# Substitutions in a minibinder directed at a bS18 acetyltransferase

The target was the [ribosomal protein bS18]-alanine N-acetyltransferase from Porticoccaceae, or possibly one domain of it. The site lay across several of its β-strands and adjoining loops, and the binder was a helical protein of 93 residues.

Target sequence: MTDTDLVTVTEIEQQVTPHPWNQKQFQQSLESSHHCWTLESDGEVIGYYLYSLVVGEAEILNIAVAPNHQGKGFGKQLLEHCLQQASQSAQMIFLEVRASNFPAIQLYLHSDFNQIGERRDYYRTAHGSEDALVMAKELGNAAEDYGWNQ

Starting binder sequence: SYKREALRAVKEGDVDALIDVLERALENGYKEEFPNIEVFARFFMGQIARLYFSRKGKVSKEAIDKLREIAEKIPDEYAETALQLLDRLDAAR

The predicted pose of the binder on its target:
């Protein structure tokens, strides 16, 4: 992801969540130690993800597919790429997801995420509030668990 | 480094060593490895999740209670998921 992607990413964001990030939040992630990626098709940005990496722990901050490209397996492609990148430097990856976002929850379950908790009334909705699920996946499975040295 | 010691303790299943490292990190100031309490809390949650995935049913009640005491020193808004995991660890005994 680069500065030239920010307008398109922000436009997609506004269409896919009731509480979108603004362009400044995406820009702040690009200027930080966050890992920011776009998926492009025919020169068009069709999806993106962002994760933080702190203390060998990764957190998915945002992941989305443009509405007109949803239901085509691109969410899985974004997630698989994210997991591959994060596994180079992290043992665990976390995310928070709206309890009502069943398609995303199924994607995460099929990618061997497990629910580890919930945050009651975490998201605001038009009808009050909604719980968040906290999900996690262990990265760097036992076969490759020796990369802790400098 | 507190991070490396904690990660090794969990890998080896040495929950007492994990508790000792986490307590020392809180007491002695964690700023060079953990810029603030929120980052420490995230690392703490990560280690509890590793115990849950790899050691559930193998963590003693005493160890779980000591980990809860550490979590109580973290602001509630940062400790919620870790406390839920500790409850799940306790239930899995």

All structures and effects described here were predicted by a structural model and have not been verified experimentally. Each trial was built on, and compared with, the best design up to that point, termed the baseline.

## Tyrosine in place of Arg42

According to the model, tyrosine in place of the binder's Arg42 likely diminished binding. From helix 3, the arginine had formed a salt bridge with target Glu59, hydrogen-bonded to Ser52 and the Glu57 backbone, and rested against Val54. The variant could not be docked reliably, perhaps because a broad, rigid ring fitted this space poorly.

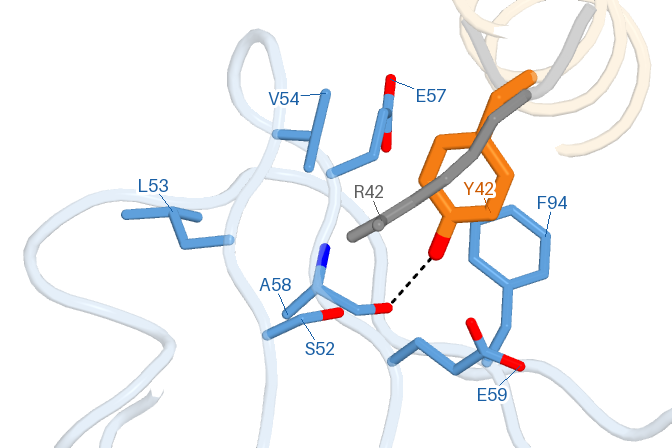
Tyrosine (orange) in place of Arg42 (gray), with target Ser52, Val54, Glu57 and Glu59 in blue. The close-ups each come from a single predicted structure, whose polar contacts are dashed; only those that persist from model to model count as bonds in the text.

## Lysine in place of Arg42

Per the model, lysine in place of Arg42 probably left affinity about the same. It kept the salt bridge to target Glu59 and touched Phe94, while arginine's other contacts disappeared. Those hydrogen bonds therefore seemed dispensable. The baseline was unchanged.

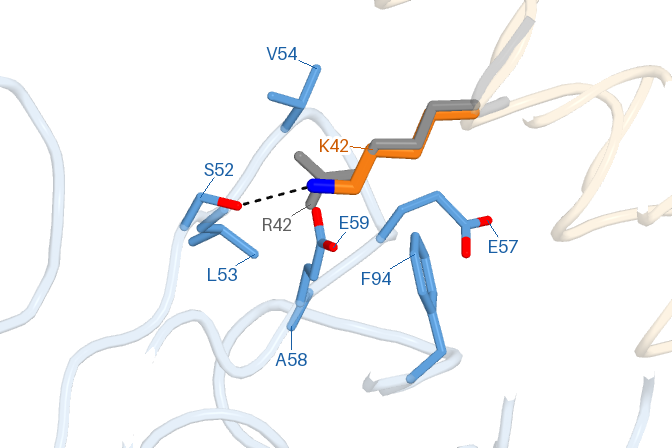
Lysine in place of Arg42, with target Val54, Glu59 and Phe94.

## Glutamate in place of Arg42

Our model estimated that glutamate in place of Arg42 weakened binding. It produced no dependable complex, although repulsion was a plausible cause, since a negative charge now occupied a position facing target Glu57 and Glu59.

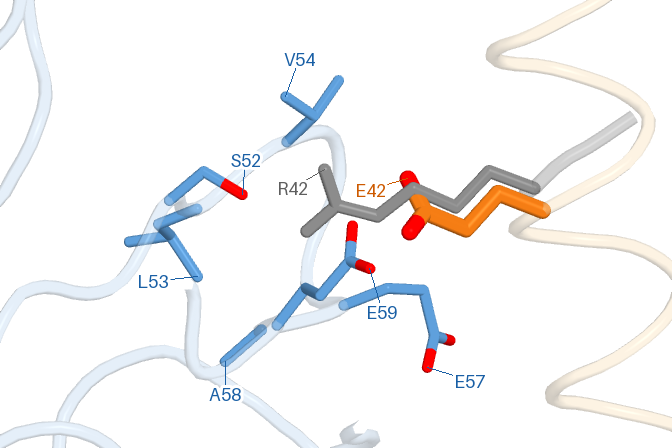
Glutamate in place of Arg42, with target Val54, Glu57 and Glu59.

## Isoleucine in place of Arg42

With isoleucine in place of Arg42, the binder was predicted to hold the target more tightly, and this became the baseline. Isoleucine packed against target Val54 and Glu57, giving up arginine's salt bridge and hydrogen bonds. Elsewhere, binder Phe34 lost contact with target Val55, and binder Thr81 with target Val134. A compact, branched side chain may have fitted this surface well enough to outweigh those losses.

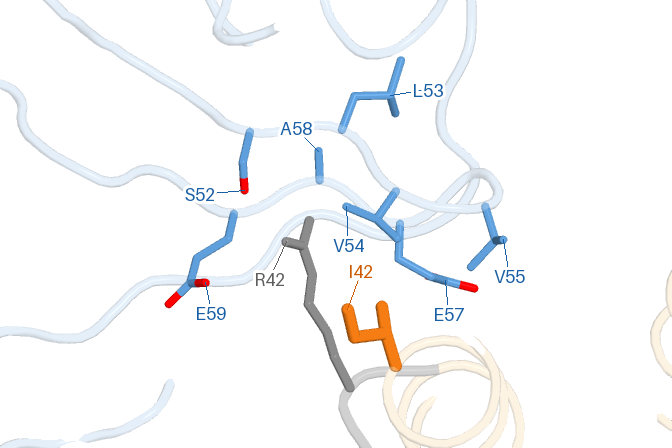
Isoleucine in place of Arg42, with target Val54, Val55, Glu57 and Glu59.

## Lysine in place of Gly46

The model indicated that lysine in place of Gly46 likely diminished binding severely, and no credible pose emerged. This helix 3 glycine had only grazed target Glu57, Met92 and Phe94. It probably let the helix lie close to the strands, leaving too little room for a long side chain, even one opposite in charge to Glu57.

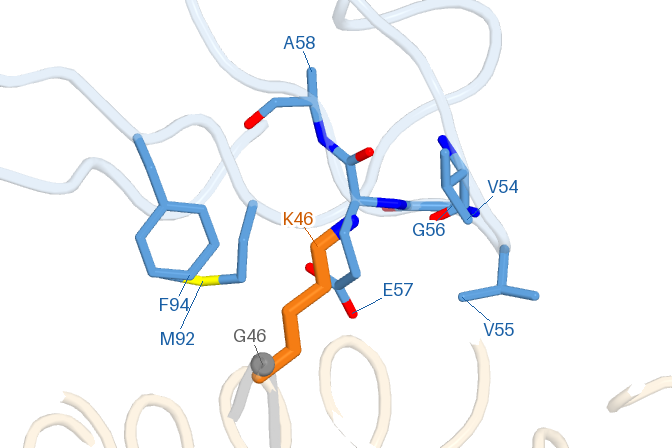
Lysine in place of Gly46, laid onto the earlier design's pose, with target Glu57, Met92 and Phe94.

## Arginine in place of Met45

Per the model, arginine in place of Met45 probably boosted affinity, and it was carried forward. Both side chains lay against target Phe94 from helix 3. Binder Phe34 regained target Val55, and binder Arg88 gained a hydrogen bond to the backbone of target Ile116. The new positive charge may have suited nearby target Glu57 and Glu59, although this structure showed no salt bridge from it.

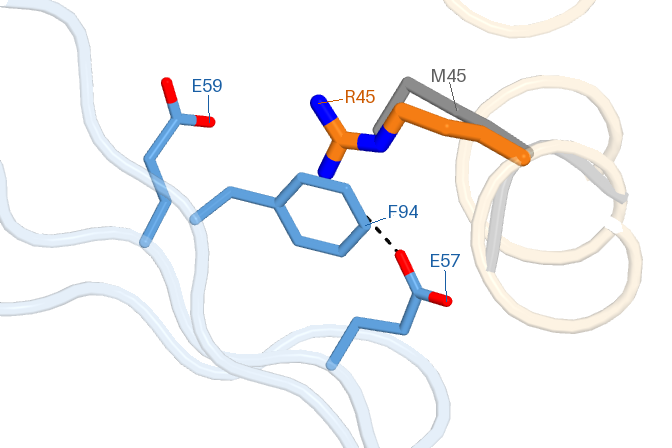
Arginine in place of Met45, with target Glu57, Glu59 and Phe94.

## Substitutions at Lys11, Ile42, Glu80 and Gln84

Our model estimated that glutamate in place of Lys11, leucine in place of Ile42, tyrosine in place of Glu80 and histidine in place of Gln84 together weakened binding greatly.

In helix 1, position 11 lost its contact with target Trp148. Leu42 only brushed target Glu57, where isoleucine had packed against Val54, Val55 and Glu57, and binder Val39 also lost target Val54. In helix 5, Tyr80 traded a salt bridge with target Arg119 for packing and a hydrogen bond, while His84 lost the hydrogen bond to the target's Glu118 backbone. No single substitution could be blamed, and none was kept.

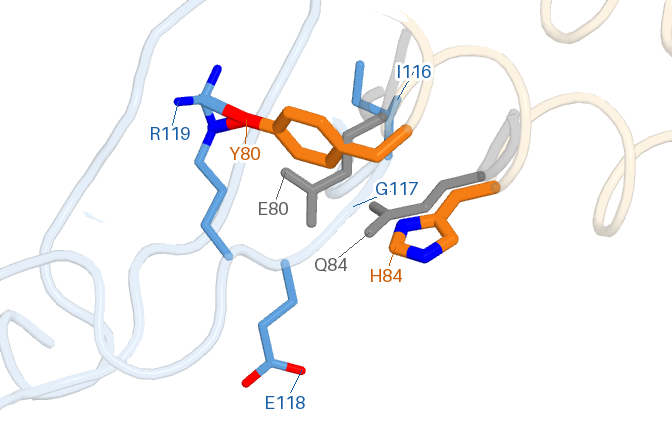
Histidine in place of Gln84 and tyrosine in place of Glu80, with target Ile116, Gly117, Glu118 and Arg119.

## Substitutions at Leu7, Arg45, Arg50 and Gln84

With alanine in place of both Leu7 and Arg45, valine in place of Arg50 and glutamate in place of Gln84, predicted binding was far looser, and the binder's position became uncertain. Leu7 had scarcely reached target Gln91, but the arginines had covered Phe94 and Met92, and Gln84 had bonded to the Glu118 backbone. Shorter side chains and a more negative charge could both have been unfavorable on this glutamate-rich surface.

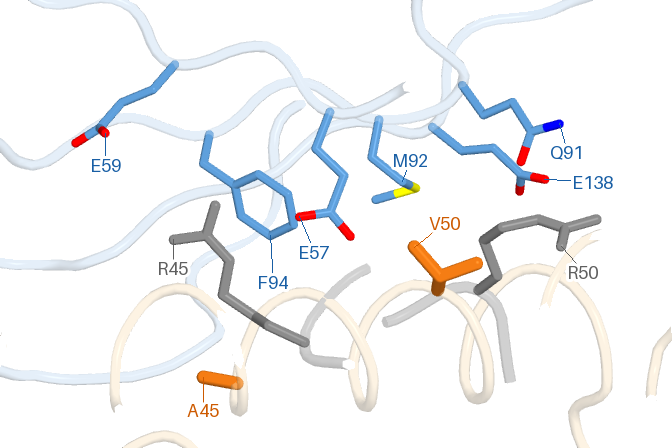
Valine in place of Arg50 and alanine in place of Arg45, with target Glu59, Met92, Phe94 and Glu138.

## Serine in place of Gln84

From what the model showed, serine in place of Gln84 likely diminished binding. The shorter side chain hydrogen-bonded to the backbone of target Ile116 instead of Glu118, and binder Lys3 lost contact with target Val55. Glutamine's reach appeared to suit this strand better, and it was retained.

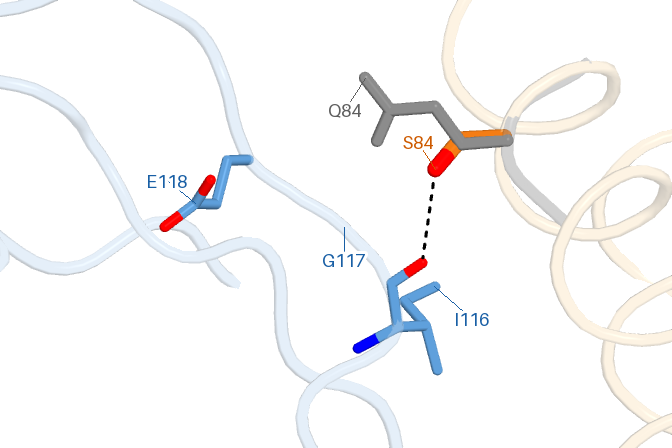
Serine in place of Gln84, with target Ile116, Gly117 and Glu118.

## Substitutions at Glu38, Phe43, Phe53 and Arg88

Per the model, aspartate in place of both Glu38 and Phe53, tyrosine in place of Phe43 and alanine in place of Arg88 probably lowered affinity sharply. No reliable complex was obtained. Glu38 had lacked a steady partner, whereas Phe43 had touched target Val55, Phe53 had nestled among Met92, Asn114 and Ala136, and Arg88 had engaged Ile116. Putting a charge into the largely nonpolar site of Phe53 was a plausible cause, but it was not tested alone.

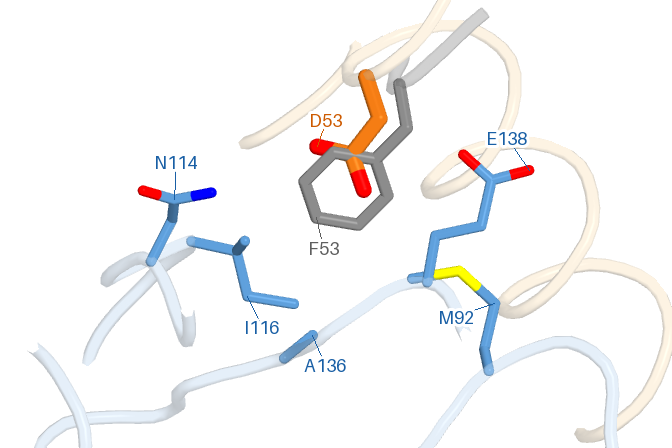
Aspartate in place of Phe53, with target Met92, Asn114, Ile116 and Ala136.

## Leucine in place of Phe34

Our model estimated that leucine in place of Phe34 did not appreciably change binding. Either side chain reached target Val55 from this binder loop, suggesting that the contact did not need an aromatic ring. The baseline kept phenylalanine.

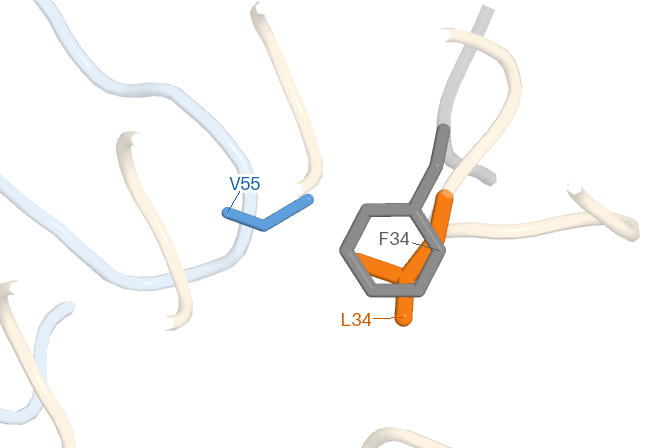
Leucine in place of Phe34, with target Val55.

## Substitutions at Ser54, Arg55, Tyr78 and Arg88

With asparagine in place of Ser54, tyrosine in place of Arg55, arginine in place of Tyr78 and methionine in place of Arg88, predicted binding was tighter, and this set entered the baseline.

In helix 3, Asn54 formed a new hydrogen bond with target Glu138, while position 55 still had no steady partner. In helix 5, Met88 kept the packing against target Ile116 without arginine's backbone hydrogen bond, and Arg78 sat near the like charge of target Arg119.

Binder Arg50, Phe53 and Glu77 gained contacts with target Gln91, Lys137 and Arg119, respectively, while binder Glu80 lost its salt bridge to Arg119. The gains apparently outweighed the costs, but could not be assigned to one substitution.

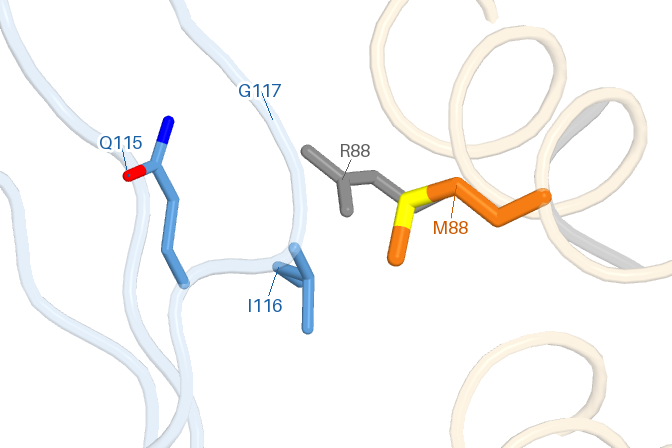
Methionine in place of Arg88, with target Gln115, Ile116 and Gly117.

## Isoleucine in place of Leu85

According to the model, isoleucine in place of Leu85 likely had little effect on binding. Both isomers met target Ile116 from helix 5. Binder Lys3 and Phe34 lost target Val55, and binder Thr81 lost target Ile116, at no evident cost. Leucine remained in the baseline.

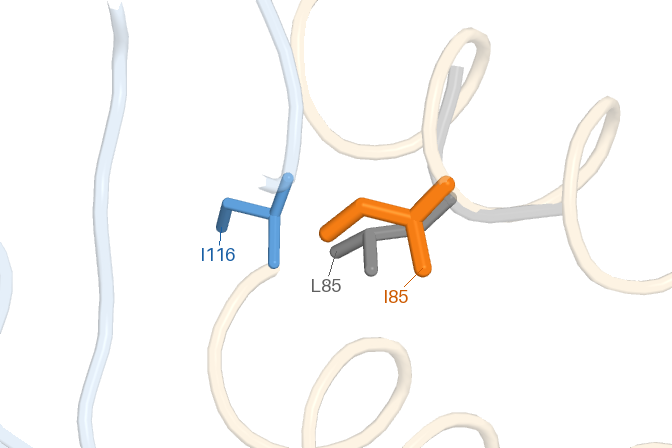
Isoleucine in place of Leu85, with target Ile116.

## Substitutions at Lys11, Arg50, Phe53 and Glu77

Per the model, tyrosine in place of Lys11, glutamine in place of Arg50, valine in place of Phe53 and histidine in place of Glu77 probably lowered affinity.

Tyr11 gained a contact with target Ala143. However, Gln50 kept only target Met92, losing the hydrogen bond to Gln91 and a salt bridge to Glu138. Val53 touched only target Glu138, vacating the patch around Met92, Ile116 and Ala136. His77 still lay against target Arg119, but without glutamate's salt bridge. Any of these losses could have contributed, and the set was dropped.

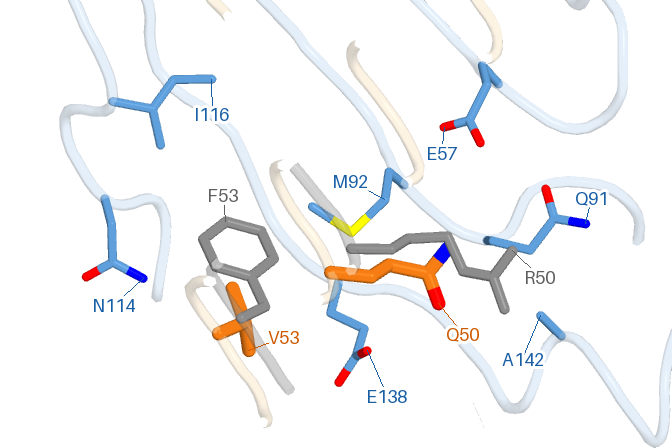
Glutamine in place of Arg50 and valine in place of Phe53, with target Gln91, Met92, Ile116 and Glu138.

## Alanine in place of Arg45

Our model estimated that alanine in place of Arg45 diminished binding greatly. In this baseline, the arginine both packed against target Phe94 and formed a salt bridge with Glu59, whereas alanine hardly reached Phe94. Binder Arg78 took up a salt bridge with target Glu59, apparently without making up the loss. Since methionine had also covered Phe94, length probably mattered here alongside charge. Arginine was retained.

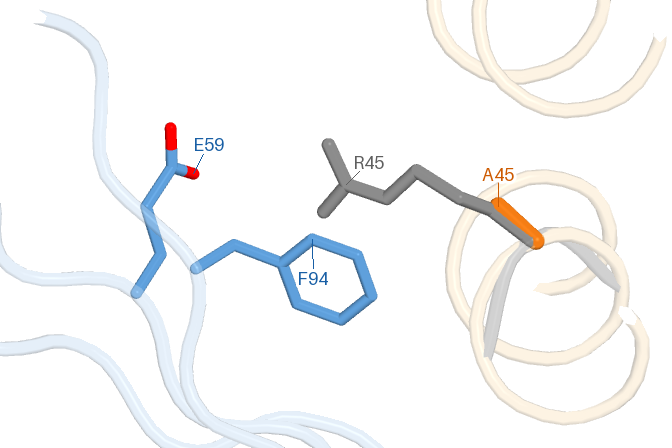
Alanine in place of Arg45, with target Glu59 and Phe94.

## Final design and preferences of the site

The best design carried the new residues Ile42, Arg45, Asn54, Tyr55, Arg78 and Met88. It was predicted to bind far better than the starting design, and its interface was modelled with confidence.

Final binder sequence: SYKREALRAVKEGDVDALIDVLERALENGYKEEFPNIEVFAIFFRGQIARLYFNYKGKVSKEAIDKLREIAEKIPDERAETALQLLDMLDAAR

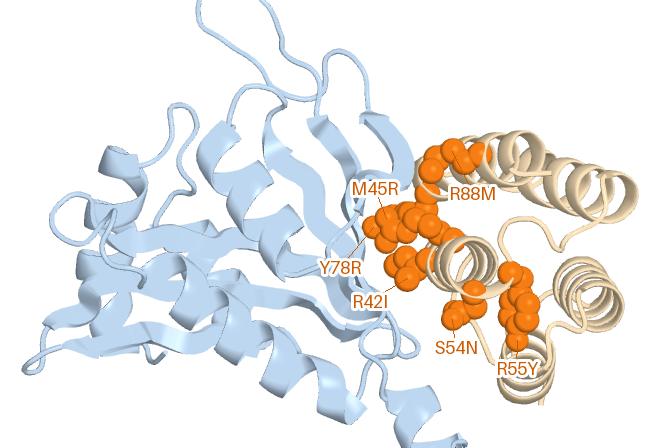
The final complex, with the target in pale blue, the binder in pale orange and side chains that differ from the start as orange spheres.

Binder helices 3 and 5 carried most of the interface. In helix 3, the predictions favored isoleucine at position 42 against target Val54 and Glu57, and a long, positive side chain at 45 to cover Phe94 and reach Glu59. They favored keeping glycine at 46, where space seemed tight. Multiple substitutions gave less direct support for arginine at 50 and asparagine at 54 near target Glu138, and for phenylalanine at 53 over Met92, Ile116 and Ala136.

In helix 5, the predictions favored glutamine at 84 for its hydrogen bond to the target's Glu118 backbone. They were also consistent with nonpolar side chains at 85 and 88 against target Ile116, and glutamate at 77 opposite Arg119. Conservative nonpolar exchanges were tolerated at 85 and at loop position 34. The predictions argued against tyrosine or glutamate at 42, a long side chain at 46, and shortening the side chains at 45 or 84.